The target was the phosphate signaling complex protein PhoU from an unclassified Salinisphaera.

Target sequence: MAQNHTFKGFDEALDSLRADIRGMGEKALVAVDAAVAALAAHDRAGAEAVIAGDRDIDLMQFGVDDALLHALTEHAAVAGDLREILVAGRMAADLERIGDHAGSIAKRVLLLRGPLEPASLFQIRRLYDRARELLTGVMAAYVRRDSEAARELWASDAALDGLYRQLFESLMDDRHAGGHDATVATHLMFVAKSVERIGDHATNIAEEIVFLTTGERVTDPRPKQDLVGHRR

Starting nanobody, numbered sequentially along the chain: EVQLVESGGGLVQPGGSLRLSCAASGGTSSTNQMGWFRQAPGKEREFVAAIDLSDGYSAYADSVKGRFTISADNSKNTAYLQMNSLKPEDTAVYYCAKFRNYRFSDWGQGTLVTVSS

Co-folded model of the target and the binder:
């Protein structure tokens, strides 16, 4: 008699988790976009709004954590459901960290004495556009359960990492030379790091989507080298 | 020292098009990034567009997105700005610039664009 109600309650819990993850993704993307827009315009009020709004994403994560605990303690889960519950928890954590990094970018707006020069903004926009593409892509892949899209997004992280390293080394060289731009270079390094971290968390989400949809983990790309000199 | 020479400015009616060119010469190249800026009378110089020739990445000011296109011909060491659907608000002196040491440090002399009936 009540077994149908019990199964329906679990399906509703999973549907609610999926909606919460989508909502967190939307809020994280809004926060990232608003932080970079505030940086570009030197908009202190916009930056303060991003910082204040970070708590909303934190609260959503706590709600997901409570829902995960409830689902695990109230229902017998099969292997596929366990994967989704685990993935939801990990995705919520990554999305909250993306929100934290958006807040860190916004804090730099408050520390800058004036607007960034267009050359500096151009470098940050390159990183931001790439990280944003990753974040929007993984959220779309999550909604569609698209493992092939998730694999492609995971593989493309090397491009963002390369852009970040190039910018970081260039900013370190500028600081070494000294001069009036050393403080700005320091702020740019922190902004660039925050954007790169957003991309890293989006890449983690891509890994979780592959696990969710296939049951397989993407492998660590650290191949063991043949010590005898043979190439594979 | 890098020298930048802009050309292609002129008088055009609203809704018209112009193509600006910026030829770079001299100096040792340290980056593959070039940009366009403009300055209307009585206003501050503003960013219009930039391109990285190494991978084709480009960015535009919001006021020109969808109307302007930046491109480059590496064999000629030249950047181009195609300006379509021109408005009176686009009237300005347009400057080409090249990135050096992660800032715009080399500037052309400018070319005047007038959008008027």
């Amino acid at each position: 008699m009540a077994q149908n109600h019990t199964f329906k309650g679990f399906d509703e819990a999973l549907d609610s988790l999926r909606a919460d993850i989508r909502g967190m993704g939307e809020k994280a993307l809004v926060a990232v976009d608003a932080a970079v827009a505030a940086l570009a315009a030197h908009d202190r009020a916009g930056a303060e709004a991003v910082i204040a709004g970070d708590r909303d994403i934190d609260l959503m994560q706590f709600g997901v954590d409570d829902a995960l605990l409830h689902a695990l303690t109230e229902h017998a889960a099969v292997a596929g459901d366990l994967r989704e519950i685990l993935v939801a928890g990990r995705m919520a954590a990554d999305l909250e960290r993306i929100g934290d990094h958006a807040g860190s970018i916004a804090k730099r707006v408050l520390l800058l004495r004036g607007p960034l020069e267009p050359a500096s903004l151009f470098q940050i926009r390159r990183l931001y556009d790439r990280a944003r593409e990753l974040l929007t892509g993984v959220m779309a892949a999550y909604v569609r359960r698209d493992s092939e899209a998730a694999r492609e997004l995971w593989a493309s992280d090397a491009a963002l990492d390369g852009l970040y390293r190039q910018l970081f080394e260039s900013l370190m060289d500028d600081r070494h030379a000294g001069g009036h731009d050393a403080t700005v270079a320091t702020h740019l390094m922190f902004v660039a790091k925050s954007v790169e971290r957003i991309g890293d968390h989006a890449t983690n989400i891509a890994e979780e989507i592959v696990f969710l949809t296939t049951g397989e983990r993407v492998t660590d790309p650290r191949p063991k080298q043949d010590l005898v000199g043979h190439r594979r | 020292e890098v020298q930048l020479v802009e050309s292609g400015g002129g008088l055009v009616q609203p809704g018209g098009s112009l193509r600006l060119s910026c030829a770079a010469s001299g100096g040792t190249s340290s980056t593959n990034q070039m940009g366009w800026f403009r300055q209307a009378p009585g206003k501050e110089r503003e960013f219009v567009a930039a391109i990285d020739l190494s991978d084709g990445y480009s960015a535009y000011a919001d006021s020109v997105k969808g109307r302007f296109t930046i491109s480059a011909d590496n064999s000629k060491n030249t950047a181009y700005l195609q300006m379509n659907s021109l408005k009176p608000e686009d009237t300005a002196v347009y400057y080409c610039a090249k990135f050096r040491n992660y800032r715009f440090s080399d500037w052309g002399q400018g070319t005047l664009v007038t959008v008027s009936s």

All structures and effects on binding described here came from computation, and none was measured.

The first round introduced Y57→W into CDR2 of the starting nanobody, which served as the initial template, and predicted affinity was far lower. The tyrosine had rested against target F122 and R126 and formed a hydrogen bond with target D129. The tryptophan variant could not be placed reliably on the target, so its contacts were unknown. The larger ring may have fitted poorly, and it lacked the tyrosine hydroxyl.

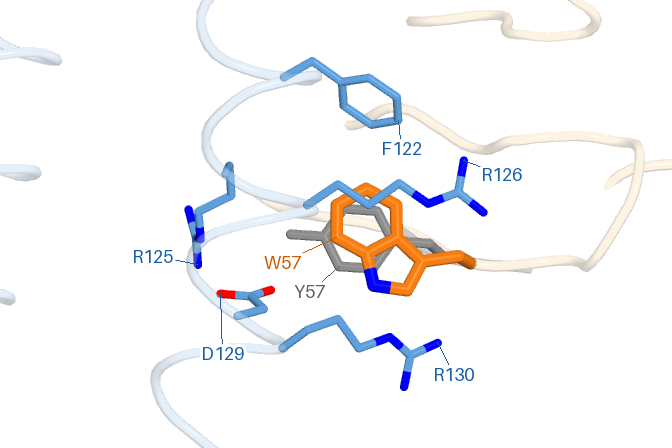
Y57→W is shown with target F122, R125, R126, D129 and R130, with the old side chain in gray, the new one in orange and target residues in blue. The close-ups each come from a single predicted structure, whose polar contacts are dashed; the text counts only contacts that most of the models share.

Y57→K, in round 2, came out far behind in the prediction. Lysine could in principle have paired with target D129, but no dependable binding geometry emerged. Losing the ring against target F122 and bringing a positive charge near target R126 were both plausible causes.

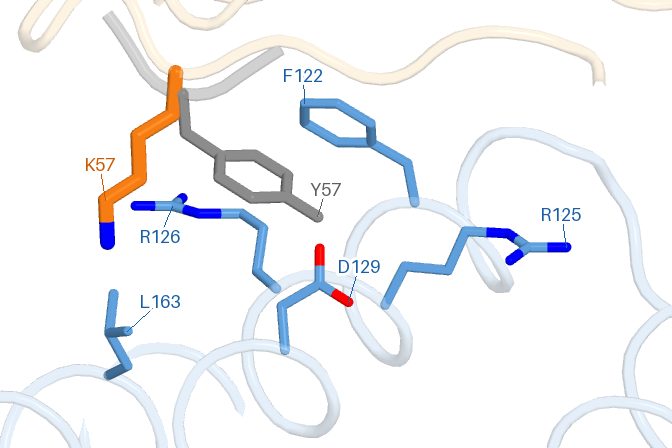
Y57→K is shown with target F122, R125, R126, D129 and L163, with the variant laid onto the template's pose.

In round 3, F99→L in CDR3 improved the modelled interface and was carried into the template. Leucine touched target A119 and F122, just as phenylalanine had, so the contacts alone did not explain the gain. A smaller, more flexible hydrophobic side chain may have settled more easily against this nonpolar stretch of helix.

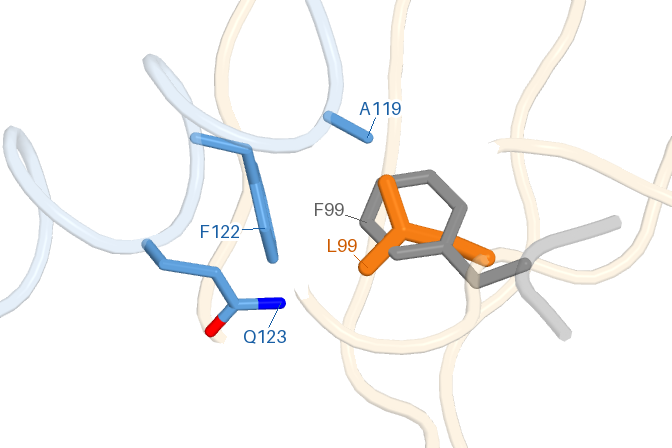
F99→L is shown beside target A119, F122 and Q123.

Round 4 tested Y57→E on the new template, and the mutation was predicted to be strongly deleterious. Y57 had lain against target F122, R126 and D129, hydrogen bonding to the last, whereas the glutamate variant had no reliable placement. A carboxylate offered no aromatic surface and would probably have been repelled by D129, despite the positive charge of R126 nearby.

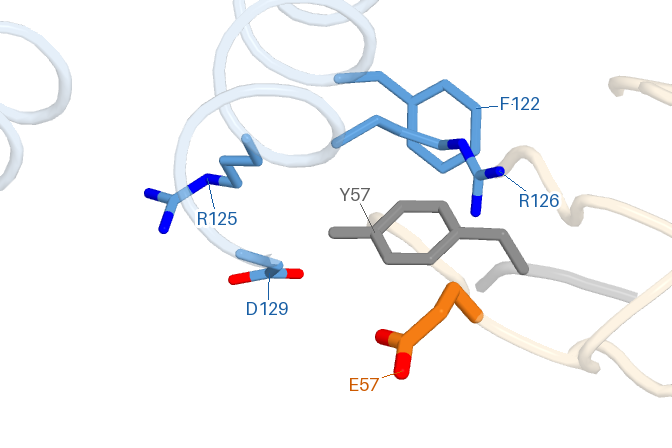
Y57→E is shown with target F122, R125, R126 and D129.

With D52→W in CDR2, the mutation of round 5, the modelled interface deteriorated. The aspartate had formed a salt bridge with target R126. Tryptophan still touched R126 and also reached target F122, L163 and Q166, but could not pair with the charge. Elsewhere, binder Y102 gained a hydrogen bond to target D174, while binder L99 lost contact with F122 and binder N101 lost its hydrogen bond to target S170. The broader packing apparently did not repay these losses, and D52 was kept.

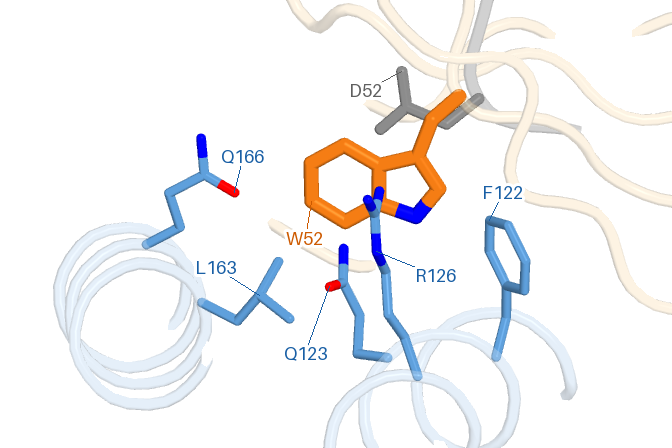
D52→W is shown among target F122, Q123, R126, L163 and Q166.

In round 6, Y57→D was expected to reduce affinity sharply. The prediction gave no trustworthy complex in which to compare contacts. Aspartate was probably too short to cover target F122 and R126 as the ring had, and it replaced a hydrogen-bond donor to target D129 with a like charge.

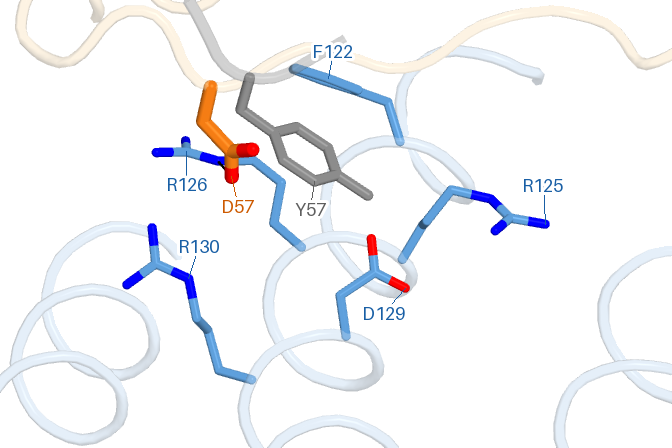
Y57→D is shown with target F122, R125, R126, D129 and R130.

Round 7 made Y102→I in CDR3, and predicted affinity was higher. In the template, the tyrosine had leaned on target L171 and D174. Isoleucine kept L171 and exchanged the acidic neighbour for target L188, which suggested that a compact aliphatic side chain was better matched to these helical leucines. The template now carried L99 and I102.

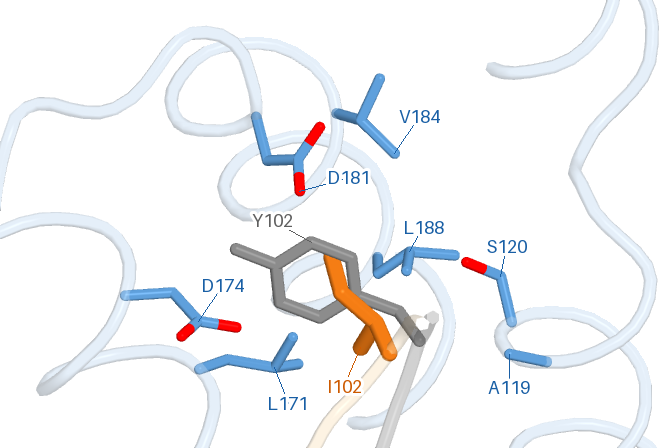
Y102→I is shown with target A119, S120, L171, D174, D181, V184 and L188.

The CDR1 mutation Q33→N came out behind in the prediction in round 8 and was dropped. Glutamine had packed against target F122 and hydrogen bonded to target Q123, whereas asparagine only grazed them. Because the amide was preserved, the likely cause was the reach lost by removing a methylene group.

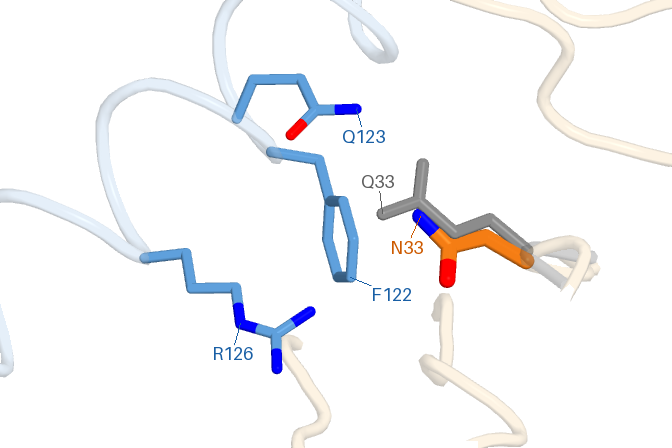
Q33→N is shown beside target F122, Q123 and R126.

In round 9, R103→K in CDR3 was predicted to be roughly neutral. Arginine had formed a salt bridge with target D181, while lysine lacked that bridge and only brushed target A119. The specific pairing therefore seemed dispensable in this template, at least when the positive charge was retained. The template kept R103.

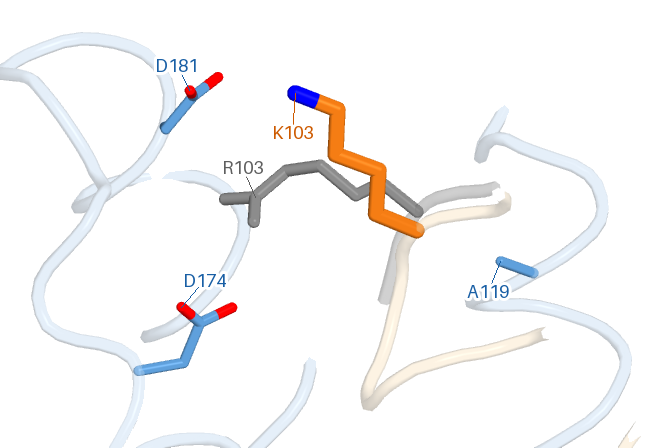
R103→K is shown with target A119, D174 and D181.

Round 10 introduced S105→T, also in CDR3, and left predicted affinity about the same. Neither serine nor threonine made lasting contact with the target, so the added methyl group presumably had little to act on. The mutation was not retained.

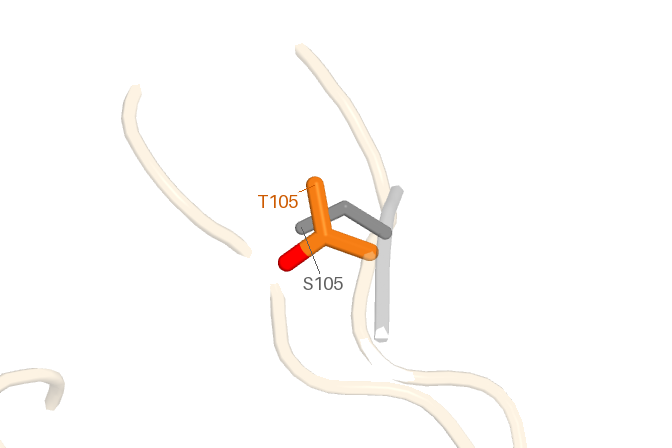
S105→T is shown with no target residue close enough to be drawn.

With Y57→N in round 11, predicted affinity was much lower. In this template, Y57 lay across target F122, R126 and D129 and hydrogen bonded to both D129 and the backbone of target R125. How the asparagine variant would sit remained uncertain. Since a neutral amide fared as poorly as the charged residues and tryptophan, the site appeared to depend on tyrosine's particular combination of ring size and terminal hydroxyl.

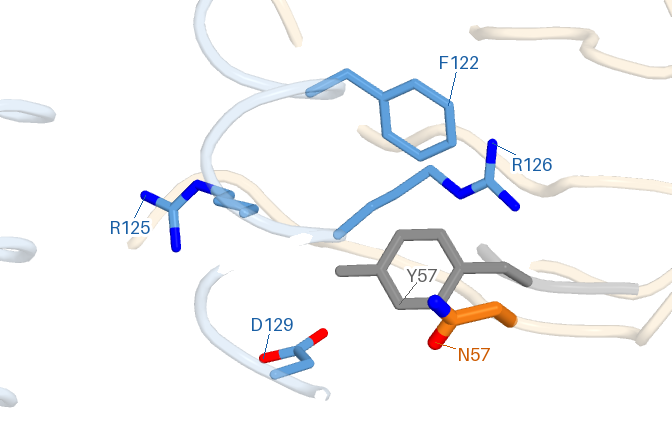
Y57→N is shown with target F122, R125, R126 and D129.

R100→G, made in CDR3 in round 12, was expected to enhance affinity and joined L99 and I102 in the template. Arginine had made no persistent contact with the target, but the glycine backbone hydrogen bonded to target Q123. The adjacent binder residue N101 gave up its own backbone bond to Q123, formed backbone hydrogen bonds with target S120 and came to rest against target L171. Meanwhile, binder L99 lost contact with target A119, and binder I102 with L171. Glycine permits backbone angles that other residues disfavour, and it may have let the loop present its main chain to the target more effectively.

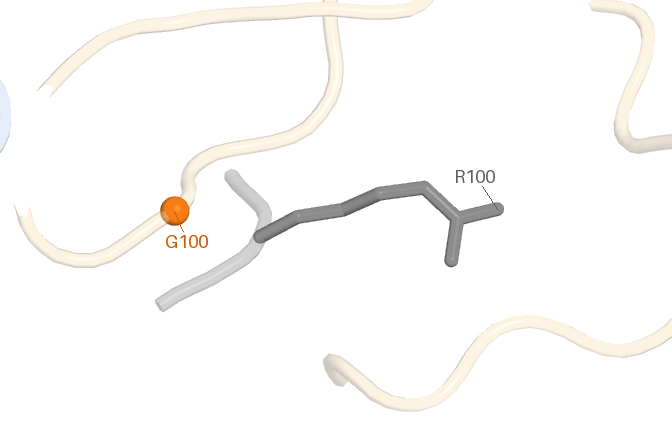
R100→G is shown with no target residue near enough to be drawn.

In round 13, I102→S made the modelled interface deteriorate severely. In the rearranged loop, isoleucine had nestled against target D181, V184 and A185. Serine instead hydrogen bonded to target D174 and touched target H180. Binder G100 lost its backbone bond to target Q123, binder N101 lost its main-chain pairing with target S120, and binder L99 traded target F122 for A119. The hydrophobic side chain had probably helped to anchor the whole loop, a role the new polar contact did not fill.

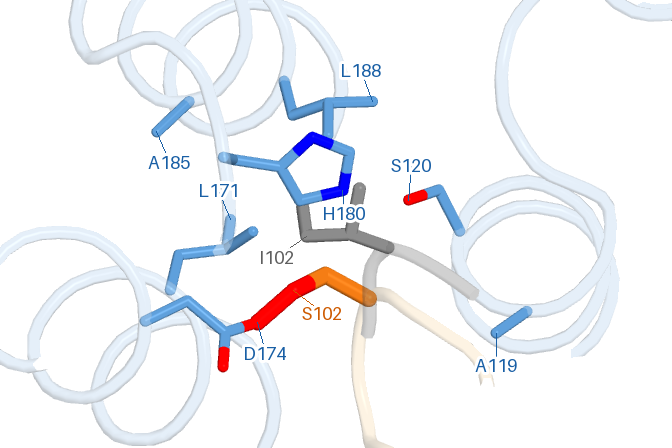
I102→S is shown with target A119, S120, L171, D174, H180, A185 and L188.

Round 14 tested R103→L, which came out far behind the template in the prediction. Leucine replaced the salt bridge to target D181 with packing against target D174, D181, V184 and A185, and the nanobody shifted on the target. Binder L99 regained target A119, and the backbone of binder I102 bonded to target S120. However, framework F47 left target P118, G100 lost its bond to target Q123, and N101 lost its main-chain pairing with S120. Lysine had given up the salt bridge at little cost, albeit on an earlier template, so that loss alone was an unlikely explanation. Removing the positive charge may have mattered, or leucine may have pulled the loop out of register by taking the patch that I102 had occupied.

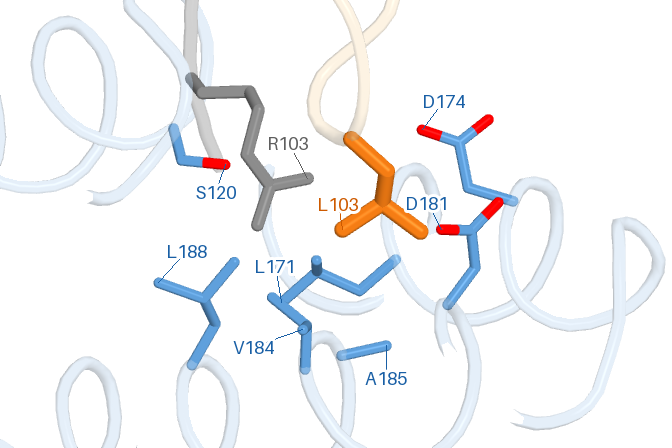
R103→L is shown with target S120, L171, D174, D181, V184, A185 and L188, with the old binder laid onto the new pose.

The best design combined F99→L, Y102→I and R100→G, all in CDR3. Its predicted affinity was far higher than that of the starting nanobody, and its interface was modelled with confidence.

Final sequence: EVQLVESGGGLVQPGGSLRLSCAASGGTSSTNQMGWFRQAPGKEREFVAAIDLSDGYSAYADSVKGRFTISADNSKNTAYLQMNSLKPEDTAVYYCAKLGNIRFSDWGQGTLVTVSS

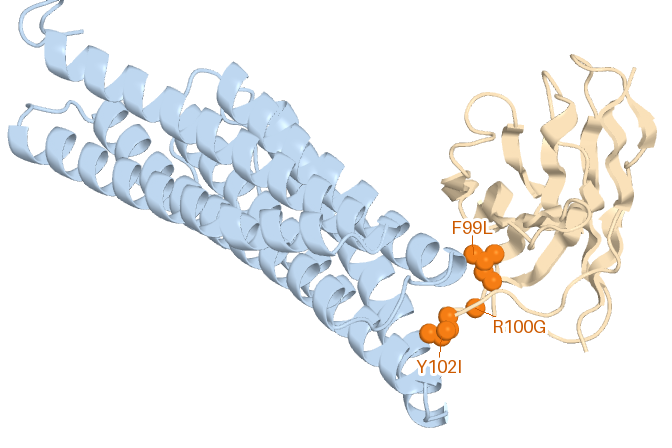
The whole final complex is shown with the target in pale blue, the binder in pale orange and the side chains that differ from the start as orange spheres.

Overall, the predictions favoured a binder that surrounded target F122 with Q33, A50, Y57, A59 and L99 while satisfying the polar residues along the same helix. Position 57 called for tyrosine, whose ring covered target F122 and R126 and which hydrogen bonded to target D129 and the R125 backbone. Position 33 favoured an amide long enough to reach target Q123, and position 52 an aspartate that joined binder D55 in pairing with R126. Binder F37, F47 and F104 supplied aromatic packing on target P118, although they, like A50, D55 and A59, were never varied.

In CDR3, the predictions favoured leucine over phenylalanine at 99, and glycine at 100, which appeared to position binder N101 against target S120, S170, L171 and D174. They also favoured a branched hydrophobic residue at 102, facing target V184 and A185, and a positive residue at 103, near target D181, while position 105 accepted serine or threonine. The changes to avoid were replacing Y57, shortening Q33, trading the salt bridge at 52 for bulk, making 102 small and polar, and exchanging the charge at 103 for a hydrophobic side chain.